The surface covered by this minibinder is a face of beta strands on the target, a wall-associated kinase 3-like protein from Zymobacter palmae, together with the loops beside it. The strands offer a mix of hydrophobic and polar side chains, and the loops carry several acidic ones.

Target sequence: MQDIHRFEATSVSCFSENGVDIIGLSDDDQEPEHFVVLMQMREDGIPGEQSIEMQTEATGRPVTEGFTAVRLARHHMEVALTEKWQELLGYGTIEVTLPERHEHQLLAQYLHLCLDNTAIELTIDN

Starting binder, 84 residues: DREKFLRFFHRAYRRARELVDAGASREEIRAAFYEFVAELRERDPEFFAFLALEGDTPERTTERLWFRLLVFLREYEKRRRRRQ

Here is the predicted structure of the unmutated complex.
């Protein structure tokens, strides 16, 4: 059983700015201690050639090749880390509990937008 | 260092929230943040380099940090409006 880093998100943010698609989950809107930010910074409209970046409190910086899969369920989101980052951080999965009320459909839409034409496996449960 | 990033980010975000409360425009907040990062780059160039992705200019690195700040700042602004 691989180790799991769990936190409860009170903030789920999905937006686009200057052609960049952004998903952010965090445990506090003022003094976050745990968070996951995914960013797709497309290059000149060429899909599939963009790396997907991730940053968490534990990576300390943005990283490419940080994760291999995302699973979205009704009440949580799981991010499966690459072997490299599992070795560095000591856990292989980040499991984020979603707030009872959040824009679930928008989060699912943004996961598709961010991960389209990447090697990342996306699974969205009912 | 992870702790060093969190201290930097919490300071930057606290300053951004103070500007929101004072009625600053988004552009004013962005400019203040860019200035804050420029000060970090001057004072601690090794840490600034640690934050950069391979091939990024300093401007691009700052822009990526700004987008991350927006993740939190947008939620703060939304919750603040609901209280108003």
């Amino acid at each position: 059983m691989q180790d799991i880093h769990r936190f409860e998100a009170t903030s789920v943010s999905c937006f686009s700015e200057n052609g960049v698609d952004i998903i952010g989950l965090s445990d506090d809107d003022q003094e976050p201690e745990h968070f996951v930010v995914l960013m797709q910074m497309r290059e000149d409209g060429i899909p599939g050639e963009q790396s997907i970046e991730m940053q968490t409190e534990a990576t300390g910086r943005p990283v490419t090749e940080g994760f291999t899969a995302v699973r979205l369920a009704r009440h949580h989101m799981e991010v499966a880390l690459t072997e490299k980052w599992q070795e560095l951080l000591g856990y292989g999965t980040i499991e984020v509990t979603l707030p009872e009320r959040h824009e679930h459909q928008l989060l699912a839409q943004y996961l598709h937008l961010c991960l389209d034409n990447t090697a990342i496996e996306l699974t969205i449960d009912n | 260092d992870r702790e060093k990033f969190l201290r930097f980010f919490h300071r930057a975000y606290r300053r951004a929230r103070e500007l929101v409360d004072a009625g600053a425009s988004r552009e004013e907040i962005r400019a203040a943040f860019y200035e804050f990062v420029a000060e970090l780059r001057e004072r601690d160039p090794e840490f600034f380099a640690f934050l950069a992705l391979e091939g990024d200019t300093p401007e691009r690195t700052t822009e990526r940090l700004w987008f991350r700040l927006l993740v939190f700042l947008r939620e703060y602004e939304k919750r603040r409006r609901r209280r108003q």

At the start, the binder's fourth helix lies across the target's Phe15, Ile22, Val37 and Met39, while its first helix reaches the target loops around Pro32 and Gly60. Each design makes one replacement in the template, meaning the best binder so far. Nothing here is measured in a lab: the structures are predicted, and every outcome is a computed judgement of the modelled interface.

## Design 1: F5S

F5S is predicted to boost binding. In the binder's first helix, Phe5 rests against target Gln55 and Gly60. Serine gives up Gln55 but hydrogen-bonds to the backbone of Gly60, so a small polar group may suit this loop better than a bulky ring. Binder Phe9 also gains contact with target Pro32, and binder Glu75 bonds to target Ser13. This design becomes the template.

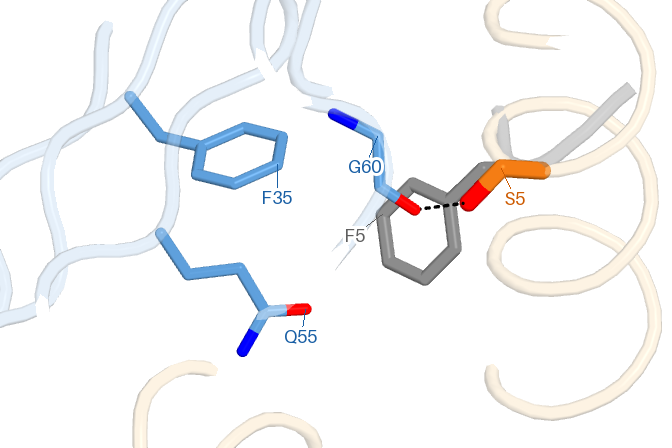
F5S with the old side chain in gray, the new one in orange, and target Phe35, Gln55 and Gly60 in blue. In every panel, a dashed line is a polar contact in that particular model; a bond that most other predictions lack is treated as absent in the text.

## Design 2: A52N

With A52N, predicted affinity falls. This binder loop position only grazes target Arg61, as either alanine or asparagine. Neighbouring binder Leu53 loses target Glu53, but new salt bridges form elsewhere, and the contacts give no clear explanation. Ala52 stays.

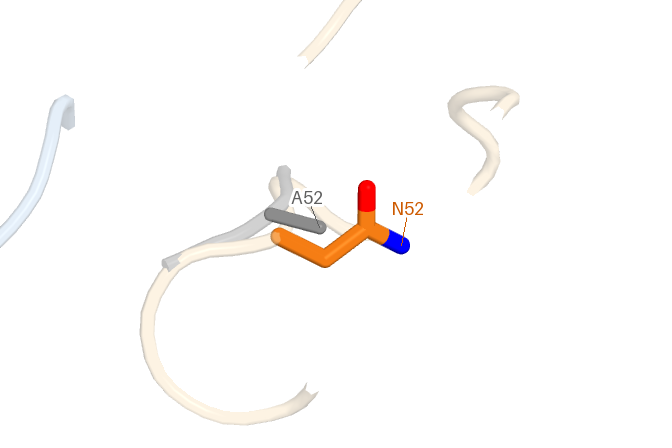
A52N, with no target residue near enough to be drawn.

## Design 3: R2L

R2L is predicted to be tolerated. Near the binder's N-terminus, Arg2 touches target Ala58, and leucine touches both Ala58 and Thr59. The positive charge seems to matter little here, and the template is unchanged.

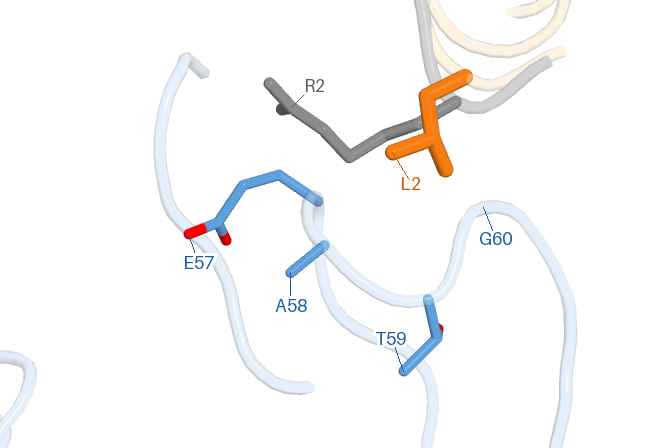
R2L beside target Glu57, Ala58, Thr59 and Gly60.

## Design 4: F67M

Predicted affinity holds steady with F67M. Phe67, in the binder's fourth helix, lies against target Glu17, Val20, Ile22 and Met39. Methionine keeps the hydrophobic partners and trades Glu17 for Met41. A long, flexible nonpolar chain can apparently stand in for the ring, but with no gain, Phe67 stays.

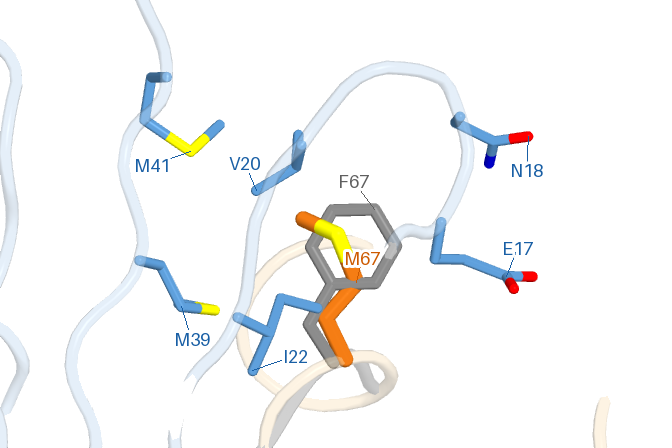
F67M among target Glu17, Asn18, Val20, Ile22, Met39 and Met41.

## Design 5: F67V

F67V is predicted to destabilize the complex severely. Valine still meets target Ile22 and Met39, but no longer reaches Glu17 or Val20. Since methionine is tolerated, the likely problem is reach: a short, branched side chain leaves this hydrophobic patch underfilled. Valine is also less favorable in a helix. The replacement is dropped.

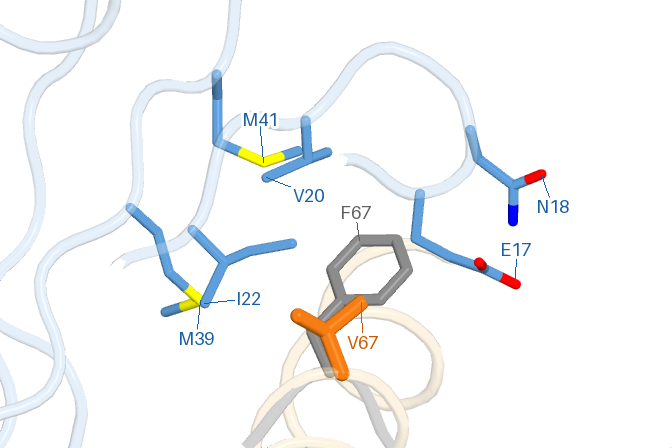
F67V among target Glu17, Asn18, Val20, Ile22, Met39 and Met41.

## Design 6: R68Y

R68Y leaves predicted binding about the same. From the fourth helix, binder Arg68 hydrogen-bonds to target Gln55. Tyrosine bonds to target Glu53 instead and lies against Val37, Met39, Gln55 and Pro62. Both side chains are large with a polar tip, which may make them interchangeable here. The broader contact brings no clear benefit, so Arg68 remains.

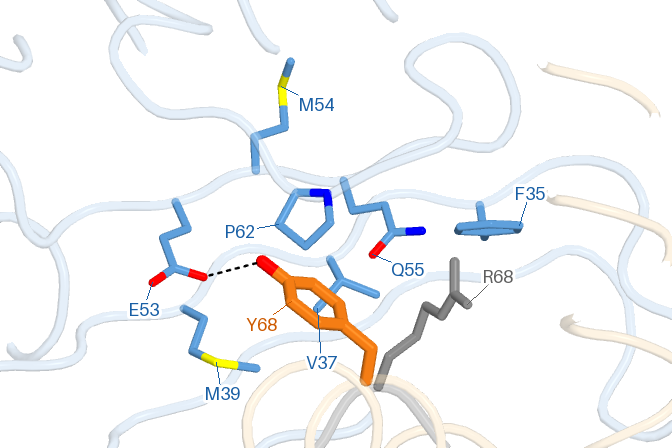
R68Y with target Phe35, Val37, Met39, Glu53, Met54, Gln55 and Pro62.

## Design 7: A52I

A52I is predicted to be neutral. Like alanine, isoleucine only brushes target Arg61. Binder Leu53 again loses target Glu53, so that loss alone cannot account for the asparagine result. This loop position evidently has room for a larger side chain, but the template keeps alanine.

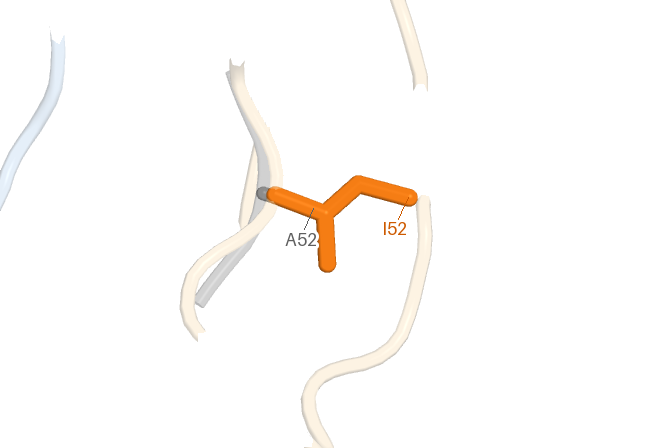
A52I, with no target residue within drawing distance.

## Design 8: R74L

R74L is predicted to diminish binding. Arg74, in the binder's fourth helix, leans on target Phe15, and leucine does too. Next door, however, binder Glu75 loses both its hydrogen bond and its packing with target Ser13. The cost may therefore be indirect, arising from how this stretch of helix sits. Arg74 is retained.

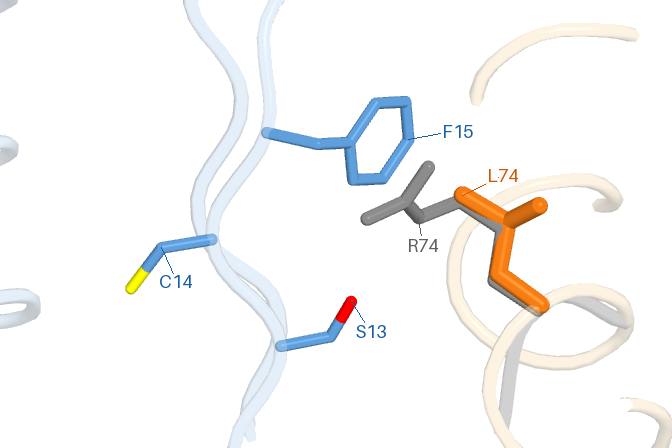
R74L next to target Ser13, Cys14 and Phe15.

## Design 9: Y13L

Y13L is predicted to be advantageous. Tyr13, in the binder's first helix, touches target Asp29 and Gln30 and hydrogen-bonds to the Asp29 backbone. Leucine gives these up and settles against target Pro32, a good nonpolar partner. Binder His10 now touches target Glu31, and binder Arg14 forms a salt bridge with it, suggesting that the helix fits this loop better. The new template carries F5S + Y13L.

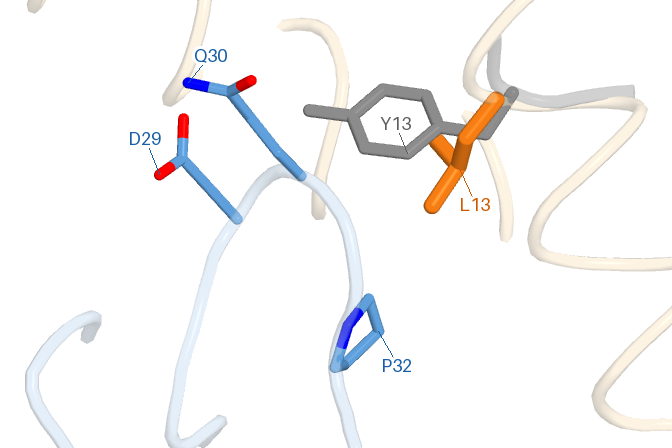
Y13L against target Asp29, Gln30 and Pro32.

## Design 10: R64H

Predicted affinity hardly moves with R64H. Binder Arg64, in the fourth helix, contacts target Met41 and forms a salt bridge with target Glu53. Histidine keeps both partners, with a hydrogen bond in place of the salt bridge. A polar contact seems sufficient without a full charge. The template keeps arginine.

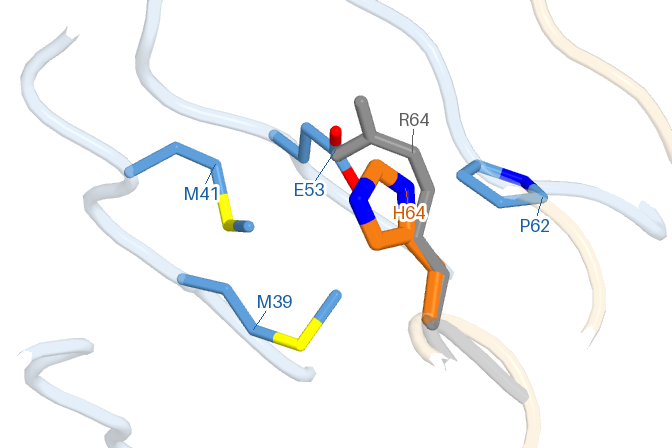
R64H with target Met39, Met41, Glu53 and Pro62.

## Design 11: R79K

R79K is predicted to be tolerated. Near the end of the binder's fourth helix, Arg79 pairs with target Asp29. Lysine preserves that salt bridge and also rests against the aspartate, so either positive side chain appears to serve. The template is unchanged.

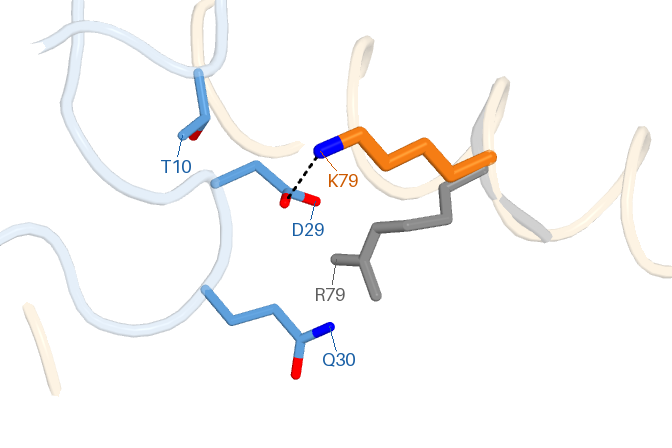
R79K near target Thr10, Asp29 and Gln30.

## Design 12: F72G

F72G has little effect on predicted binding. Binder Phe72, in the fourth helix, covers target Ser26, Asp29, Pro32 and Phe35, whereas glycine makes only a backbone hydrogen bond to Gln30. The first helix rearranges its contacts too: binder Phe9, His10 and Leu13 stop packing against target Pro32, while Leu13 and Arg17 gain contacts with target Gln30. These may compensate, though the contacts do not fully explain why losing a whole ring costs so little. Phe72 stays.

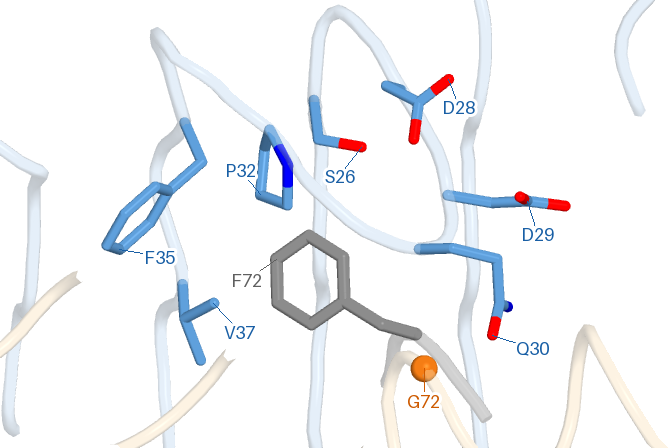
F72G with target Ser26, Asp28, Asp29, Gln30, Pro32, Phe35 and Val37.

## Design 13: L13P

L13P is predicted to be damaging. Binder Leu13 sits on target Pro32, but proline finds no lasting partner. Binder Phe9 also loses that target residue, and binder His10 loses its hydrogen bond to the Pro32 backbone. Proline lacks the amide hydrogen a helix needs, so it probably disturbs the first helix as well as removing a contact. Leucine is kept.

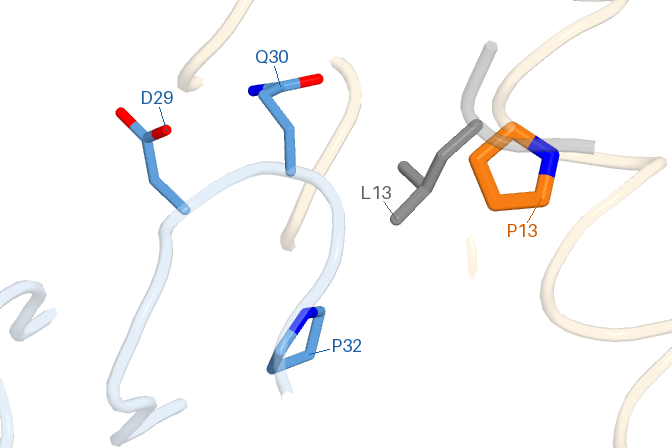
L13P beside target Asp29, Gln30 and Pro32.

## Design 14: R60E

With R60E, predicted affinity stays level. Arg60, early in the binder's fourth helix, forms a salt bridge with target Glu43, and glutamate has no steady contact at all. That even a charge reversal is tolerated suggests this pair contributes little, perhaps because it is exposed to water. The template is unchanged.

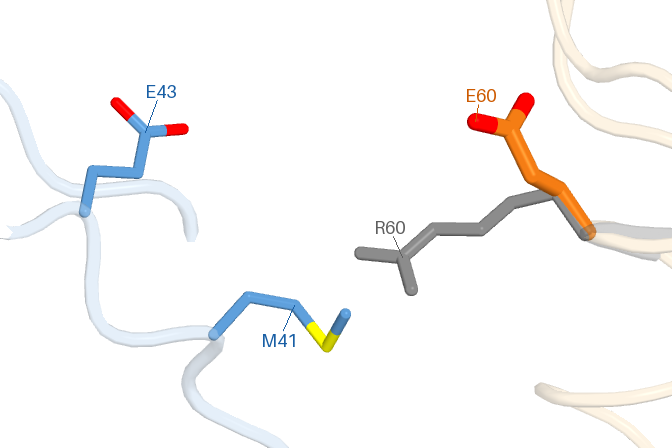
R60E near target Met41 and Glu43.

## Design 15: L13V

L13V is predicted to destabilize the complex. Valine touches target Gln30 instead of Pro32. Binder Arg17 loses its hydrogen bond to the Gln30 backbone, though it forms another with that residue, and binder Tyr76 lets go of target Asp29 and Gln30. Hydrophobicity alone is apparently not enough: leucine's length and liking for helices probably both matter. Leu13 remains.

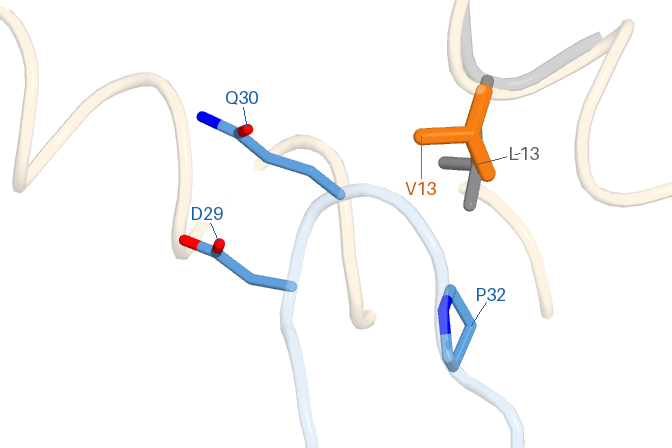
L13V beside target Asp29, Gln30 and Pro32.

## Design 16: E75Y

Predicted affinity falls with E75Y. Binder Glu75, in the fourth helix, hydrogen-bonds to target Ser13 and touches Asp29. Tyrosine keeps Asp29 but leaves Ser13, reaching target Ser11 and the backbone of Thr10, while binder Tyr76 loses its backbone bond to Asp29. The ring may fit this polar spot less well than glutamate, which is retained.

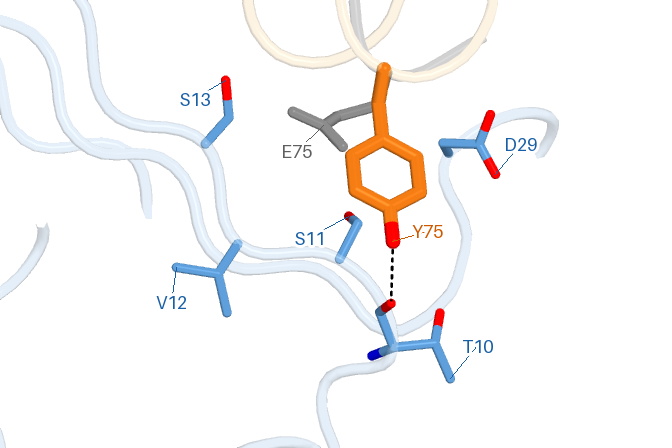
E75Y with target Thr10, Ser11, Val12, Ser13 and Asp29.

## Design 17: R74L

R74L, now on the template containing Leu13, is predicted to be tolerated. Leucine again takes over arginine's contact with target Phe15. Binder Glu75 again loses its hydrogen bond to target Ser13, but this time stays packed against it, and binder Arg79 gains a bond to the target's Thr10 backbone. Those differences may explain why the outcome is milder than in design 8. Arg74 stays.

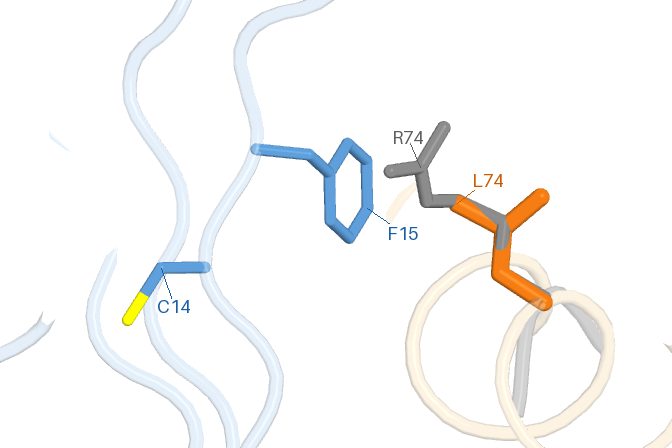
R74L next to target Cys14 and Phe15.

## Design 18: R74P

R74P is predicted to diminish binding sharply. Unlike arginine or leucine, proline makes no sustained contact with target Phe15, and binder Glu75 comes away from target Ser13. A proline here probably distorts the fourth helix, which supplies most of the interface. The replacement is dropped.

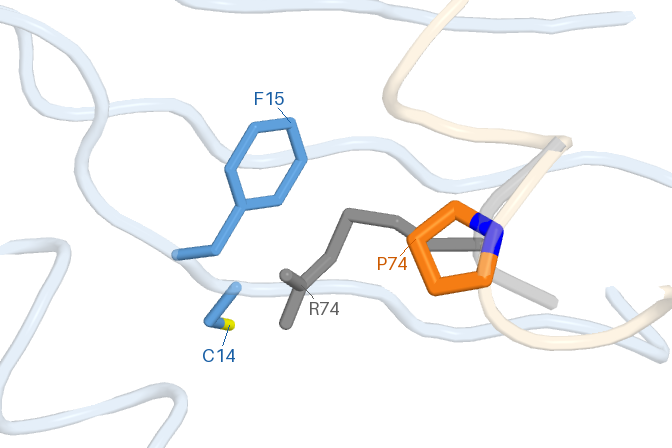
R74P next to target Cys14 and Phe15.

## Design 19: L51Y

L51Y makes no appreciable difference to predicted affinity. Leu51, in the binder's third helix, only skims target Gly60, Arg61 and Pro62. Tyrosine makes firmer contact with Arg61, but binder Leu53 loses target Val63 and Thr64, so gain and loss may cancel. Leu51 stays.

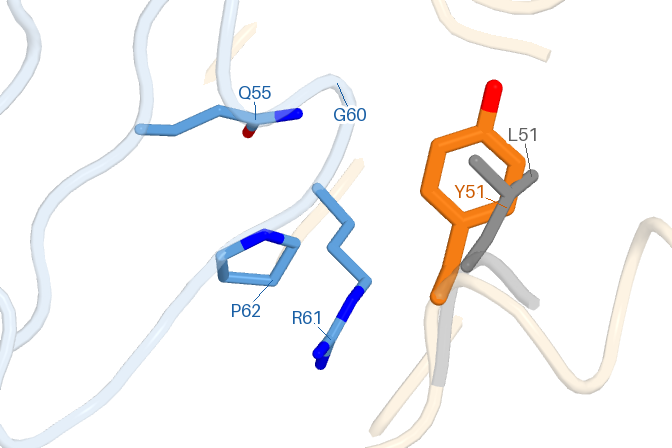
L51Y with target Gln55, Gly60, Arg61 and Pro62.

## What this target wants

The best binder is design 9, carrying F5S + Y13L. It is predicted to bind far better than the starting binder, and its modelled interface is a confident one.

Final sequence: DREKSLRFFHRALRRARELVDAGASREEIRAAFYEFVAELRERDPEFFAFLALEGDTPERTTERLWFRLLVFLREYEKRRRRRQ

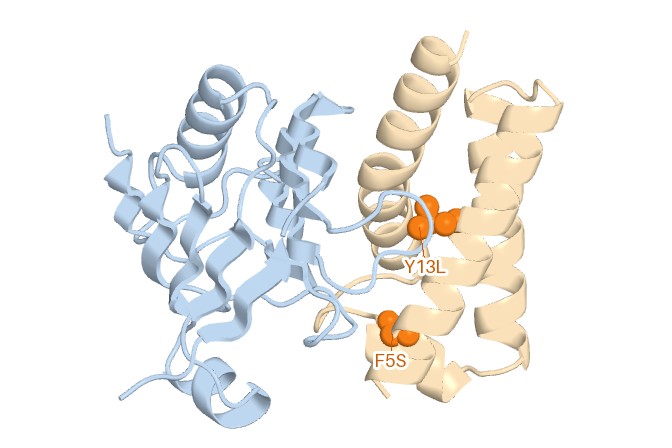
The final complex, with the target in pale blue, the binder in pale orange and the side chains that differ from the start as orange spheres.

The predictions favor an unbroken fourth helix across the target's strands. Binder position 67 needs a long hydrophobic side chain, phenylalanine or methionine, for the patch at target Val20, Ile22 and Met39. Binder Leu70, Val71 and Arg74 cover target Phe15, although the first two are not varied here. Glutamate is preferred to tyrosine at binder position 75, facing target Ser13, and arginine is the safer choice at 74.

In the first helix, where both gains arise, the predictions favor a small hydrogen-bonding serine at position 5 for the target's Gly60 backbone and leucine at position 13 for target Pro32. Binder positions 2, 51, 60, 64, 68, 72 and 79 each accept the one alternative tried, so neither the salt bridges tested nor the Phe72 ring looks essential by itself.

The choices to avoid, by these predictions, are proline at binder positions 13 and 74, short branched valine at 13 and 67, tyrosine at 75 and, for reasons the contacts leave open, asparagine at 52.